# Editing a nanobody against the 10 kDa chaperonin

Target, a 10 kDa chaperonin from the Terrabacteria group: MIKPINDYVLLEEVMQETTTKSGIIVNTEEEPEDNIGLVVAVSDSVKNIKVNDKVIFESYHTKKVKHDGKEYLMISEKDILGIIE

Starting nanobody, numbered sequentially rather than by an antibody scheme: QVQLVESGGGSVQAGGSLRLSCAASGSISSLRVMGWFRQAPGKEREGVAALIVAAGSTYYANSVKGRFTVSLDNAKNTVYLQMNSLKPEDTALYYCAAATKIYRNRLNPGRYDYWGQGTQVTVSA

Modelled complex:
């Protein structure tokens, strides 16, 4: 598990649903939800965001990282725009 | 690539408890979601519970909320389903499943990549 430092937050992307009401899957690439991430770890200095929060974030400032065969997003707390309840 | 083996099924009277186990092996580092599904005779497979591996967050079908608990033992790569206050309606073949991606609906069986063979749970009145 990656432990963020320096006000960083570790996210996993939440994927967009692509299935129609009829259950037919559209033949397109899987797309992430519109800049929605699930918080999996936070730096000790992060006070307003906790593990398991679902957040809207500024995608331009994300850093994709791969660890143990999984991709994550690293982003500074300041670039997290909101928490979805 | 990933093998899932369920255990812990059996017969119990209504009001009883059972704990299901699902041992994961193989290329398990890629797994992001572990889930439990069930299928009663003549019914479609339905989602029961799911757990996000990294965050530890859990999700439950409304019919089991408050009675069932999903948990993960990372050291053993084993996910559990503790089933309390069992009802005859909980009788089904229970499947462990795993996914490499997170979707908004954690209980959608179409989004799971790996499946166990299932373990039978029977709850008598």
């Amino acid at each position: 598990m990656i432990k963020p430092i320096n006000d960083y937050v570790l996210l996993e992307e939440v994927m967009q649903e692509t299935t129609t009401k009829s259950g037919i899957i559209v033949n397109t690439e899987e797309e992430p939800e519109d800049n929605i991430g699930l918080v999996v770890a936070v730096s000790d200095s992060v006070k307003n965001i906790k593990v398991n929060d679902k957040v809207i974030f500024e995608s331009y400032h994300t850093k994709k990282v791969k660890h143990d065969g999984k991709e994550y997003l690293m982003i500074s707390e300041k670039d997290i725009l909101g928490i979805i309840e | 690539q990933v093998q899932l083996v369920e255990s812990g099924g059996g017969s119990v009277q209504a009001g009883g408890s059972l704990r299901l186990s699902c041992a994961a092996s193989g290329s398990i580092s890629s797994l992001r979601v572990m889930g439990w599904f069930r299928q009663a005779p003549g019914k479609e497979r339905e989602g029961v519970a799911a757990l996000i591996v990294a965050a530890g967050s859990t999700y439950y079908a409304n019919s089991v909320k408050g009675r069932f608990t999903v948990s993960l033992d990372n050291a053993k790569n084993t996910v559990y389903l503790q089933m309390n206050s069992l009802k005859p309606e909980d009788t089904a073949l229970y499947y462990c499943a795993a996914a490499t991606k997170i979707y908004r609906n954690r209980l959608n069986p179409g989004r799971y990549d790996y499946w166990g063979q299932g373990t039978q749970v029977t709850v008598s009145a």

The site spanned several strands and a loop of the target. The nanobody's CDR1 lay against target E12, K70 and E71, CDR2 covered target L38, V40 and N52, and CDR3 ran along target M15 to E17, near the acidic E30 and E33.

All structures and binding outcomes here were computed, not measured. Each variant was compared with its parent, the best design up to that point.

## R32Y/A55Y

Binding was evaluated for R32Y/A55Y and was predicted to weaken. In the parent, binder R32 formed a salt bridge with target E12, and the small binder A55 rested on target V40. The variant had no reliable pose. Lost charge or added bulk could have been responsible, and neither edit was kept.

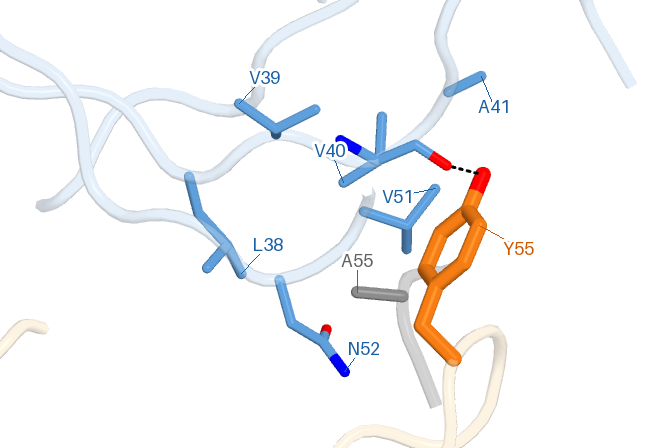
A55Y near target V40, V51 and N52, with the old side chain gray, the new one orange and target residues blue. These views use one predicted model apiece and draw its polar contacts as dashes; the discussion ignores those that don't recur across predictions.

## S30R/R104N

The S30R/R104N mutant was predicted to bind far more avidly than the parent. Binder R104 had paired with target E33 but also sat near the like charge of target K54. Asparagine gave up that salt bridge and hydrogen-bonded to K54 and, through its backbone, to target E17. Binder position 30 only grazed the target before and after. Relief of repulsion at 104 was the likelier explanation, although the edits were not separated. Both entered the parent.

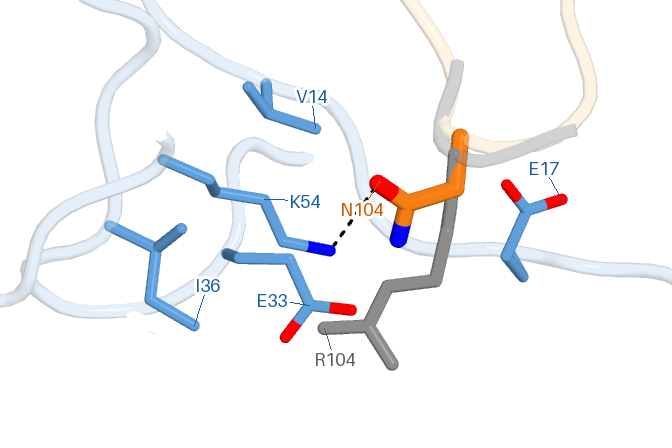
R104N among target E17, E33 and K54.

## R32Y

When R32Y was modeled alone, the complex was destabilized. Tyrosine still packed against target E12 and K70 and hydrogen-bonded to the backbone of target E71, but the salt bridge to E12 was gone. This suggested that arginine's charge mattered beyond the space it filled. R32 stayed.

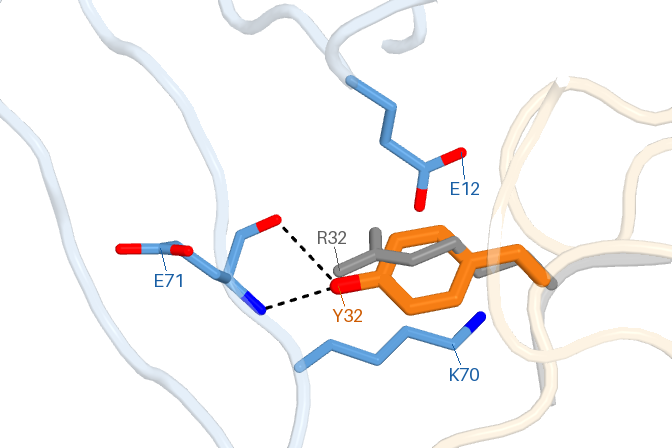
R32Y beside target E12, K70 and E71.

## A54S/I102L

As a variant of the parent, A54S/I102L was a much weaker predicted binder. Binder A54 had touched the nonpolar target V40, while binder I102 packed on target E12 and L38 and paired backbone to backbone with target M15. The variant could not be placed confidently, so the effect of either edit was unclear. Both were dropped.

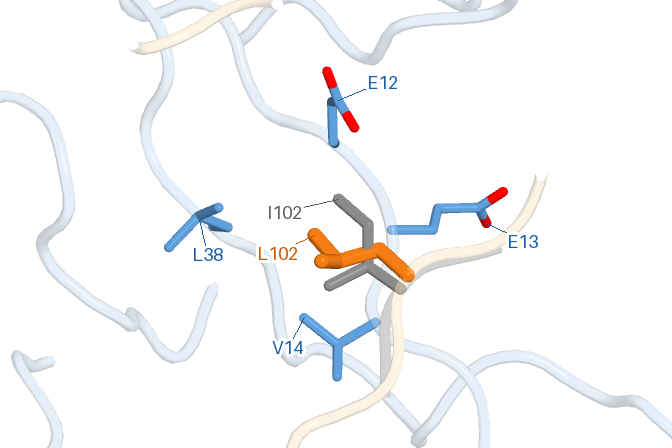
I102L near target E12, V14 and L38.

## A54S/A55T/I102L

For A54S/A55T/I102L, the computed binding call was weaker than for the parent. Binder S54 still touched target V40 and added a hydrogen bond to target E12. Binder T55 extended its packing from V40 to target V51 and hydrogen-bonded to target N52, while binder Y59 lost its bond to that residue. Leucine at binder 102 kept the contacts with target M15 and L38 but no longer packed on E12. The setback was smaller than with A54S/I102L, suggesting some compensation by threonine, but the parent stood.

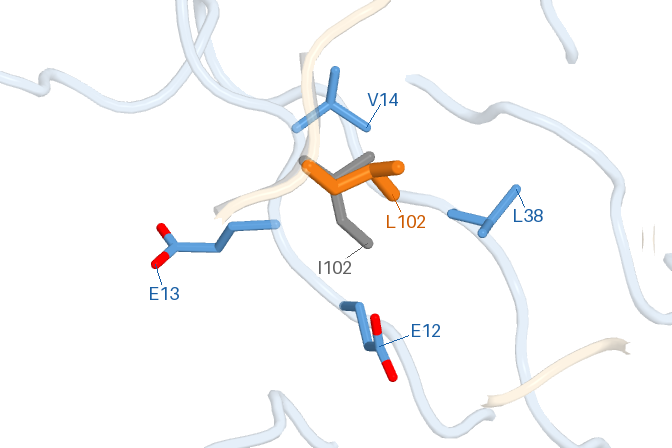
I102L with target E12, E13, V14 and L38.

## L31Y/I52R/N105H

For the binder carrying L31Y/I52R/N105H, predicted association was favored over the parent. Binder I52 had simply packed on target L38. Arginine kept that packing and added a salt bridge to target E12, hydrogen bonds to the backbone of target L38 and V39, and another to target N52. Its long stem and charged tip suited this mixed surface.

Binder position 31 kept its backbone bond to target K70, and binder S29 gained one. Binder H105 lost the backbone bond to target E17, binder R32 stopped packing on E12, and binder Y59 released target N52. Arginine's network plausibly outweighed these losses, but no edit was isolated. All three were carried forward.

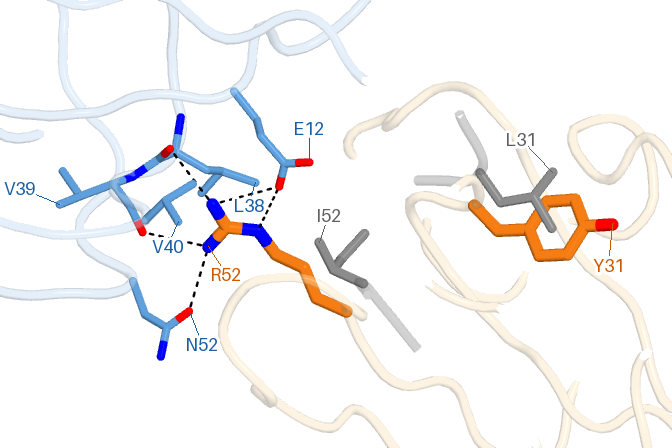
I52R and L31Y, shown with target E12, L38, V39, V40 and N52.

## R32T/S57N

R32T/S57N was predicted to hurt binding. The short threonine at binder 32 hardly reached target E12 or K70, losing the salt bridge and the bond to target E71. Binder N57 packed on target N52 without serine's hydrogen bond. Binder S29 and Y31 also lost their backbone bonds to K70, and binder A54 left target V40. New bonds from S29 to target D68 and from binder Y59 to target N52 apparently did not compensate. The parent was retained.

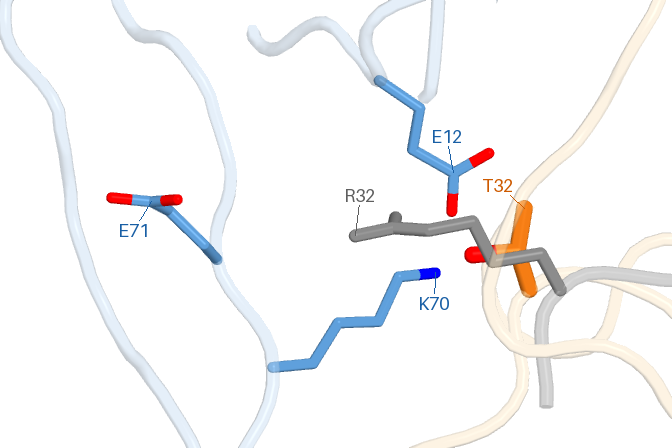
R32T beside target E12, K70 and E71.

## R52N/I102L/Y103G

The R52N/I102L/Y103G mutant was expected to bind far less avidly than the parent. No dependable pose emerged. The edits removed binder R52's charged tip, reshaped binder 102, and deleted the ring of binder Y103, which had lain along target M15, Q16 and E17 and hydrogen-bonded to target E30. Any of these could have contributed, and none was kept.

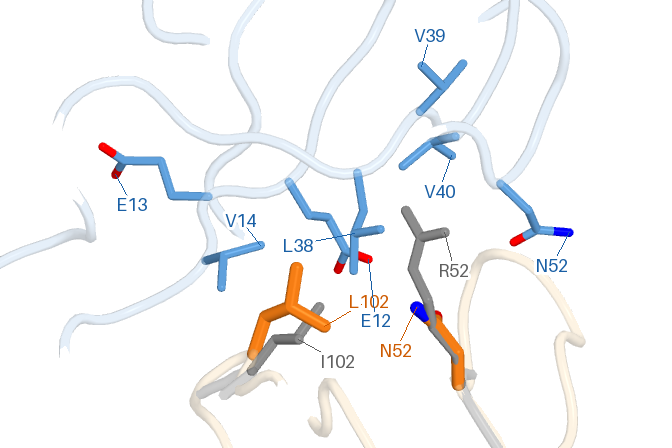
I102L and R52N laid onto the parent's pose, near target E12, V14, L38 and N52.

## I102H/Y103I

When I102H/Y103I was modeled, the complex was strongly destabilized. Its pose was uncertain. Histidine put a polar ring where binder I102 had packed on target L38, and isoleucine at binder 103 lacked tyrosine's flat face and hydroxyl. A poorer fit along the target's M15 loop was plausible, and the variant was set aside.

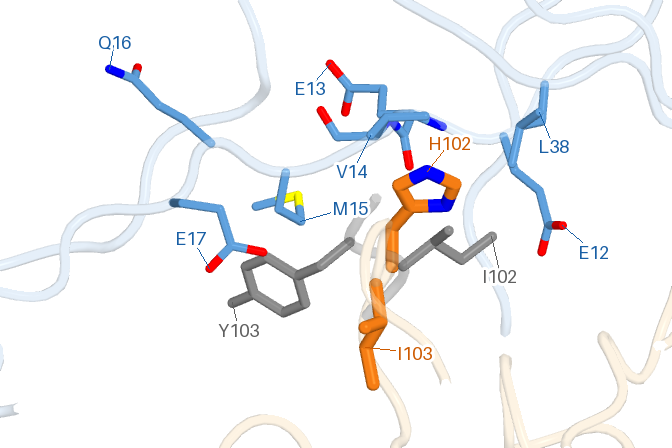
I102H and Y103I laid onto the parent's pose, near target E12, M15, Q16, E17 and L38.

## R30W/Y103S

R30W/Y103S was a far weaker predicted binder than the parent. Again the model gave no trustworthy placement. Binder R30 had only brushed target K70, so the loss of binder Y103's broad contact with the M15 loop seemed the likelier cause, though tryptophan's bulk could not be excluded. Neither edit was adopted.

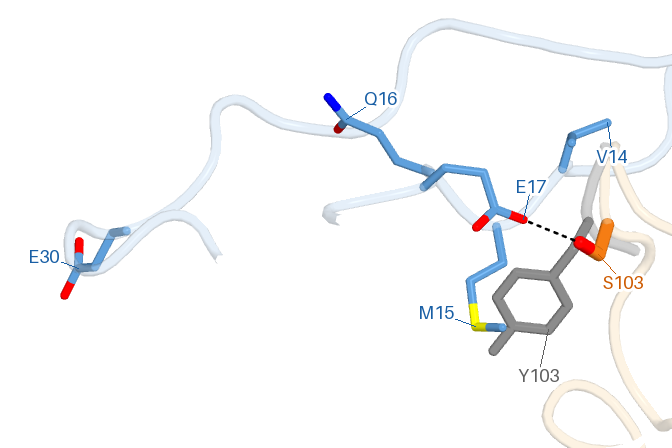
Y103S near target M15, Q16, E17 and E30.

## R52I/A54L/A55S

The computed binding call for R52I/A54L/A55S was greatly weakened. The variant did not settle into a confident pose. Isoleucine could not supply binder R52's polar bonds, and leucine at binder 54 may have crowded target V40. Binder A55 had made only marginal contact in this parent, leaving serine's effect hard to judge. The parent was unchanged.

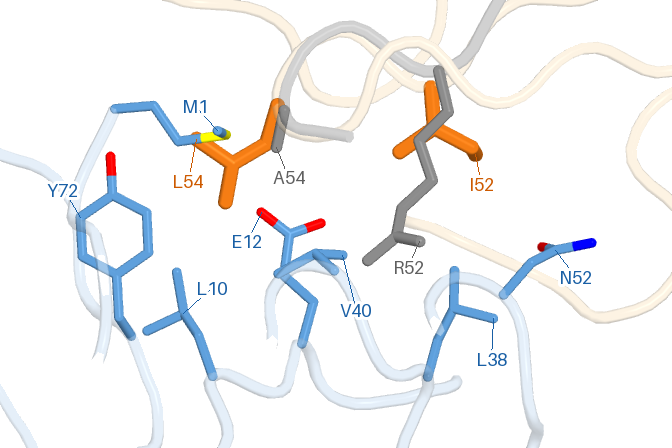
A54L and R52I near target E12, L38, V40 and N52.

## A55T

With A55T, predicted association was favored over the parent. Alanine had barely reached target V39, V51 and N52. Threonine packed on target V40, V51 and N52 and hydrogen-bonded to the last of these. Its methyl and hydroxyl groups appeared well matched to two valines beside an amide. This single edit joined the parent.

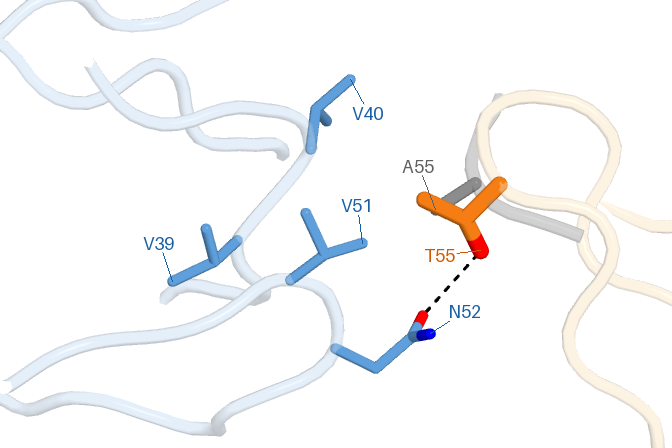
A55T among target V39, V40, V51 and N52.

## S29R/T55V/S57G

Binding was evaluated for S29R/T55V/S57G and was predicted to suffer greatly. Binder position 29 kept its backbone bond to target K70. Valine at binder 55 preserved threonine's packing but not its hydrogen bond to target N52, and glycine at binder 57 removed another bond to the same residue. Binder A54 also lost contact with target V40. The two missing hydroxyls offered a likely explanation, and the edits were discarded.

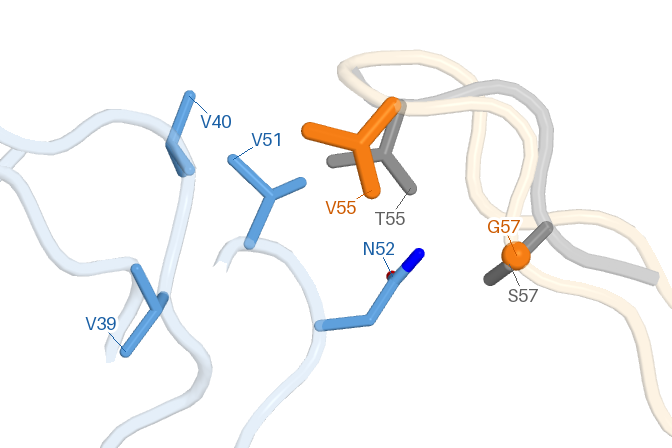
T55V and S57G near target V40, V51 and N52.

## Y31R/R52G

The Y31R/R52G mutant was predicted to bind much less avidly than the parent. Binder position 31 held its backbone bond to target K70, but glycine at binder 52 made no lasting contact. Binder T55 gained packing on target L38 and lost its bond to target N52, while binder S29 gained a bond to target D68. Loss of the R52 network probably dominated. The parent stood.

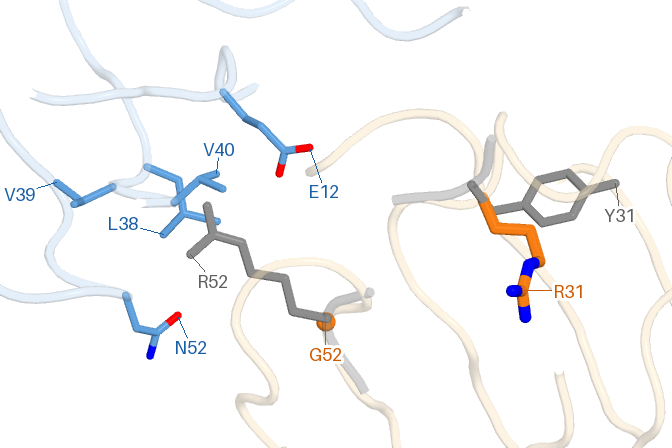
R52G and Y31R, shown with target E12, L38, V39 and N52.

## R52L/I102L

When R52L/I102L was modeled, the complex was greatly destabilized. Leucine at binder 52 only skimmed target L38 and N52, and leucine at binder 102 kept its bond to target M15 and packing on L38 but left target E12. Together the edits removed two contacts with that glutamate, which may explain the size of the drop. Neither was kept.

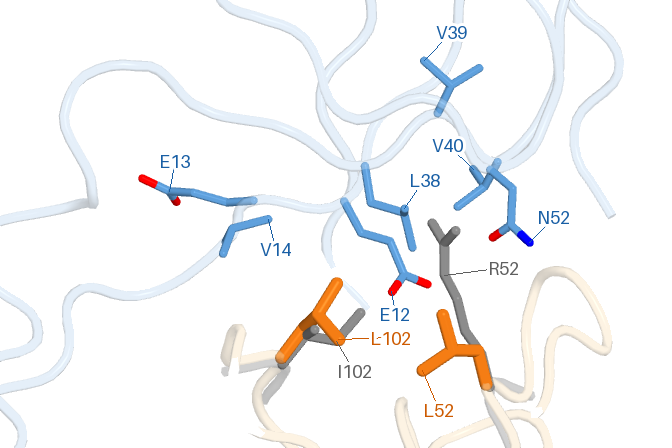
I102L and R52L near target E12, L38, V39 and N52.

## V53R/S57T/R111L

As a variant of the parent, V53R/S57T/R111L was a much weaker predicted binder. Binder R53 brought positive charge close to target K70, which valine had merely grazed. Binder T57 kept the hydrogen bond to target N52, and binder 111 remained peripheral near target E17. The pose shifted, costing binder Y31 its bond to K70 and binder T55 its packing on target V40 and N52. Repulsion was a plausible trigger, and the variant was dropped.

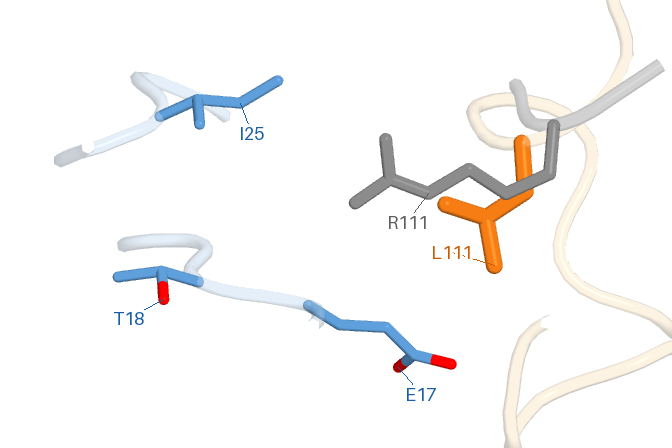
R111L near target E17, T18 and I25.

## R52I/N104Q/R106F

For R52I/N104Q/R106F, the computed binding call was far below the parent's. Isoleucine at binder 52 retained only the packing on target L38. The longer glutamine at binder 104 lost the bond to target K54, making a backbone bond to target E17 instead. Binder 106 went from grazing L38 to no steady contact, and binder Y103 stopped packing on target Q16. The lost polar bonds probably accounted for the decline, and the parent was kept.

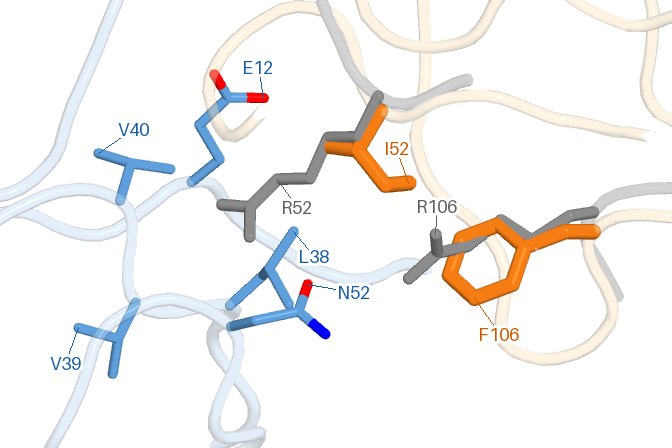
R52I and R106F, shown with target E12, L38, V40 and N52.

## The best design

The best design carried S30R/L31Y/I52R/A55T/R104N/N105H. It had a confidently modeled interface and was predicted to bind far better than the starting nanobody.

Final sequence: QVQLVESGGGSVQAGGSLRLSCAASGSISRYRVMGWFRQAPGKEREGVAALRVATGSTYYANSVKGRFTVSLDNAKNTVYLQMNSLKPEDTALYYCAAATKIYNHRLNPGRYDYWGQGTQVTVSA

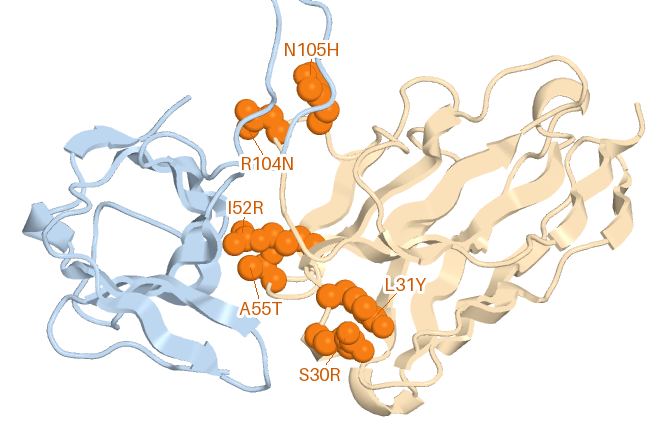
The final complex, with the target pale blue, the binder pale orange and side chains that differ from the start as orange spheres.

## What this target wants

The predictions favored positive charge at target E12, supplied by binder R32 and R52. The latter also reached target L38, V39 and N52, and every variant that replaced it fell sharply, though always alongside other edits. Around target V40, V51 and N52, they favored compact side chains: alanine at binder 54, and hydroxyl-bearing threonine at 55 and serine at 57.

In CDR3, the favored set was isoleucine at 102 against target E12 and L38, tyrosine at 103 along the M15 loop, and neutral asparagine at 104 beside target K54. Binder positions 29 and 31 held target K70 through their backbones, so their side-chain preferences remained unclear. The predictions argued against removing either E12 salt bridge, stripping the hydroxyls near target N52, replacing I102 or Y103, and placing positive charge directly beside target K54 or K70. Only R32Y and A55T were tested singly, so the other preferences were inferences from combined edits.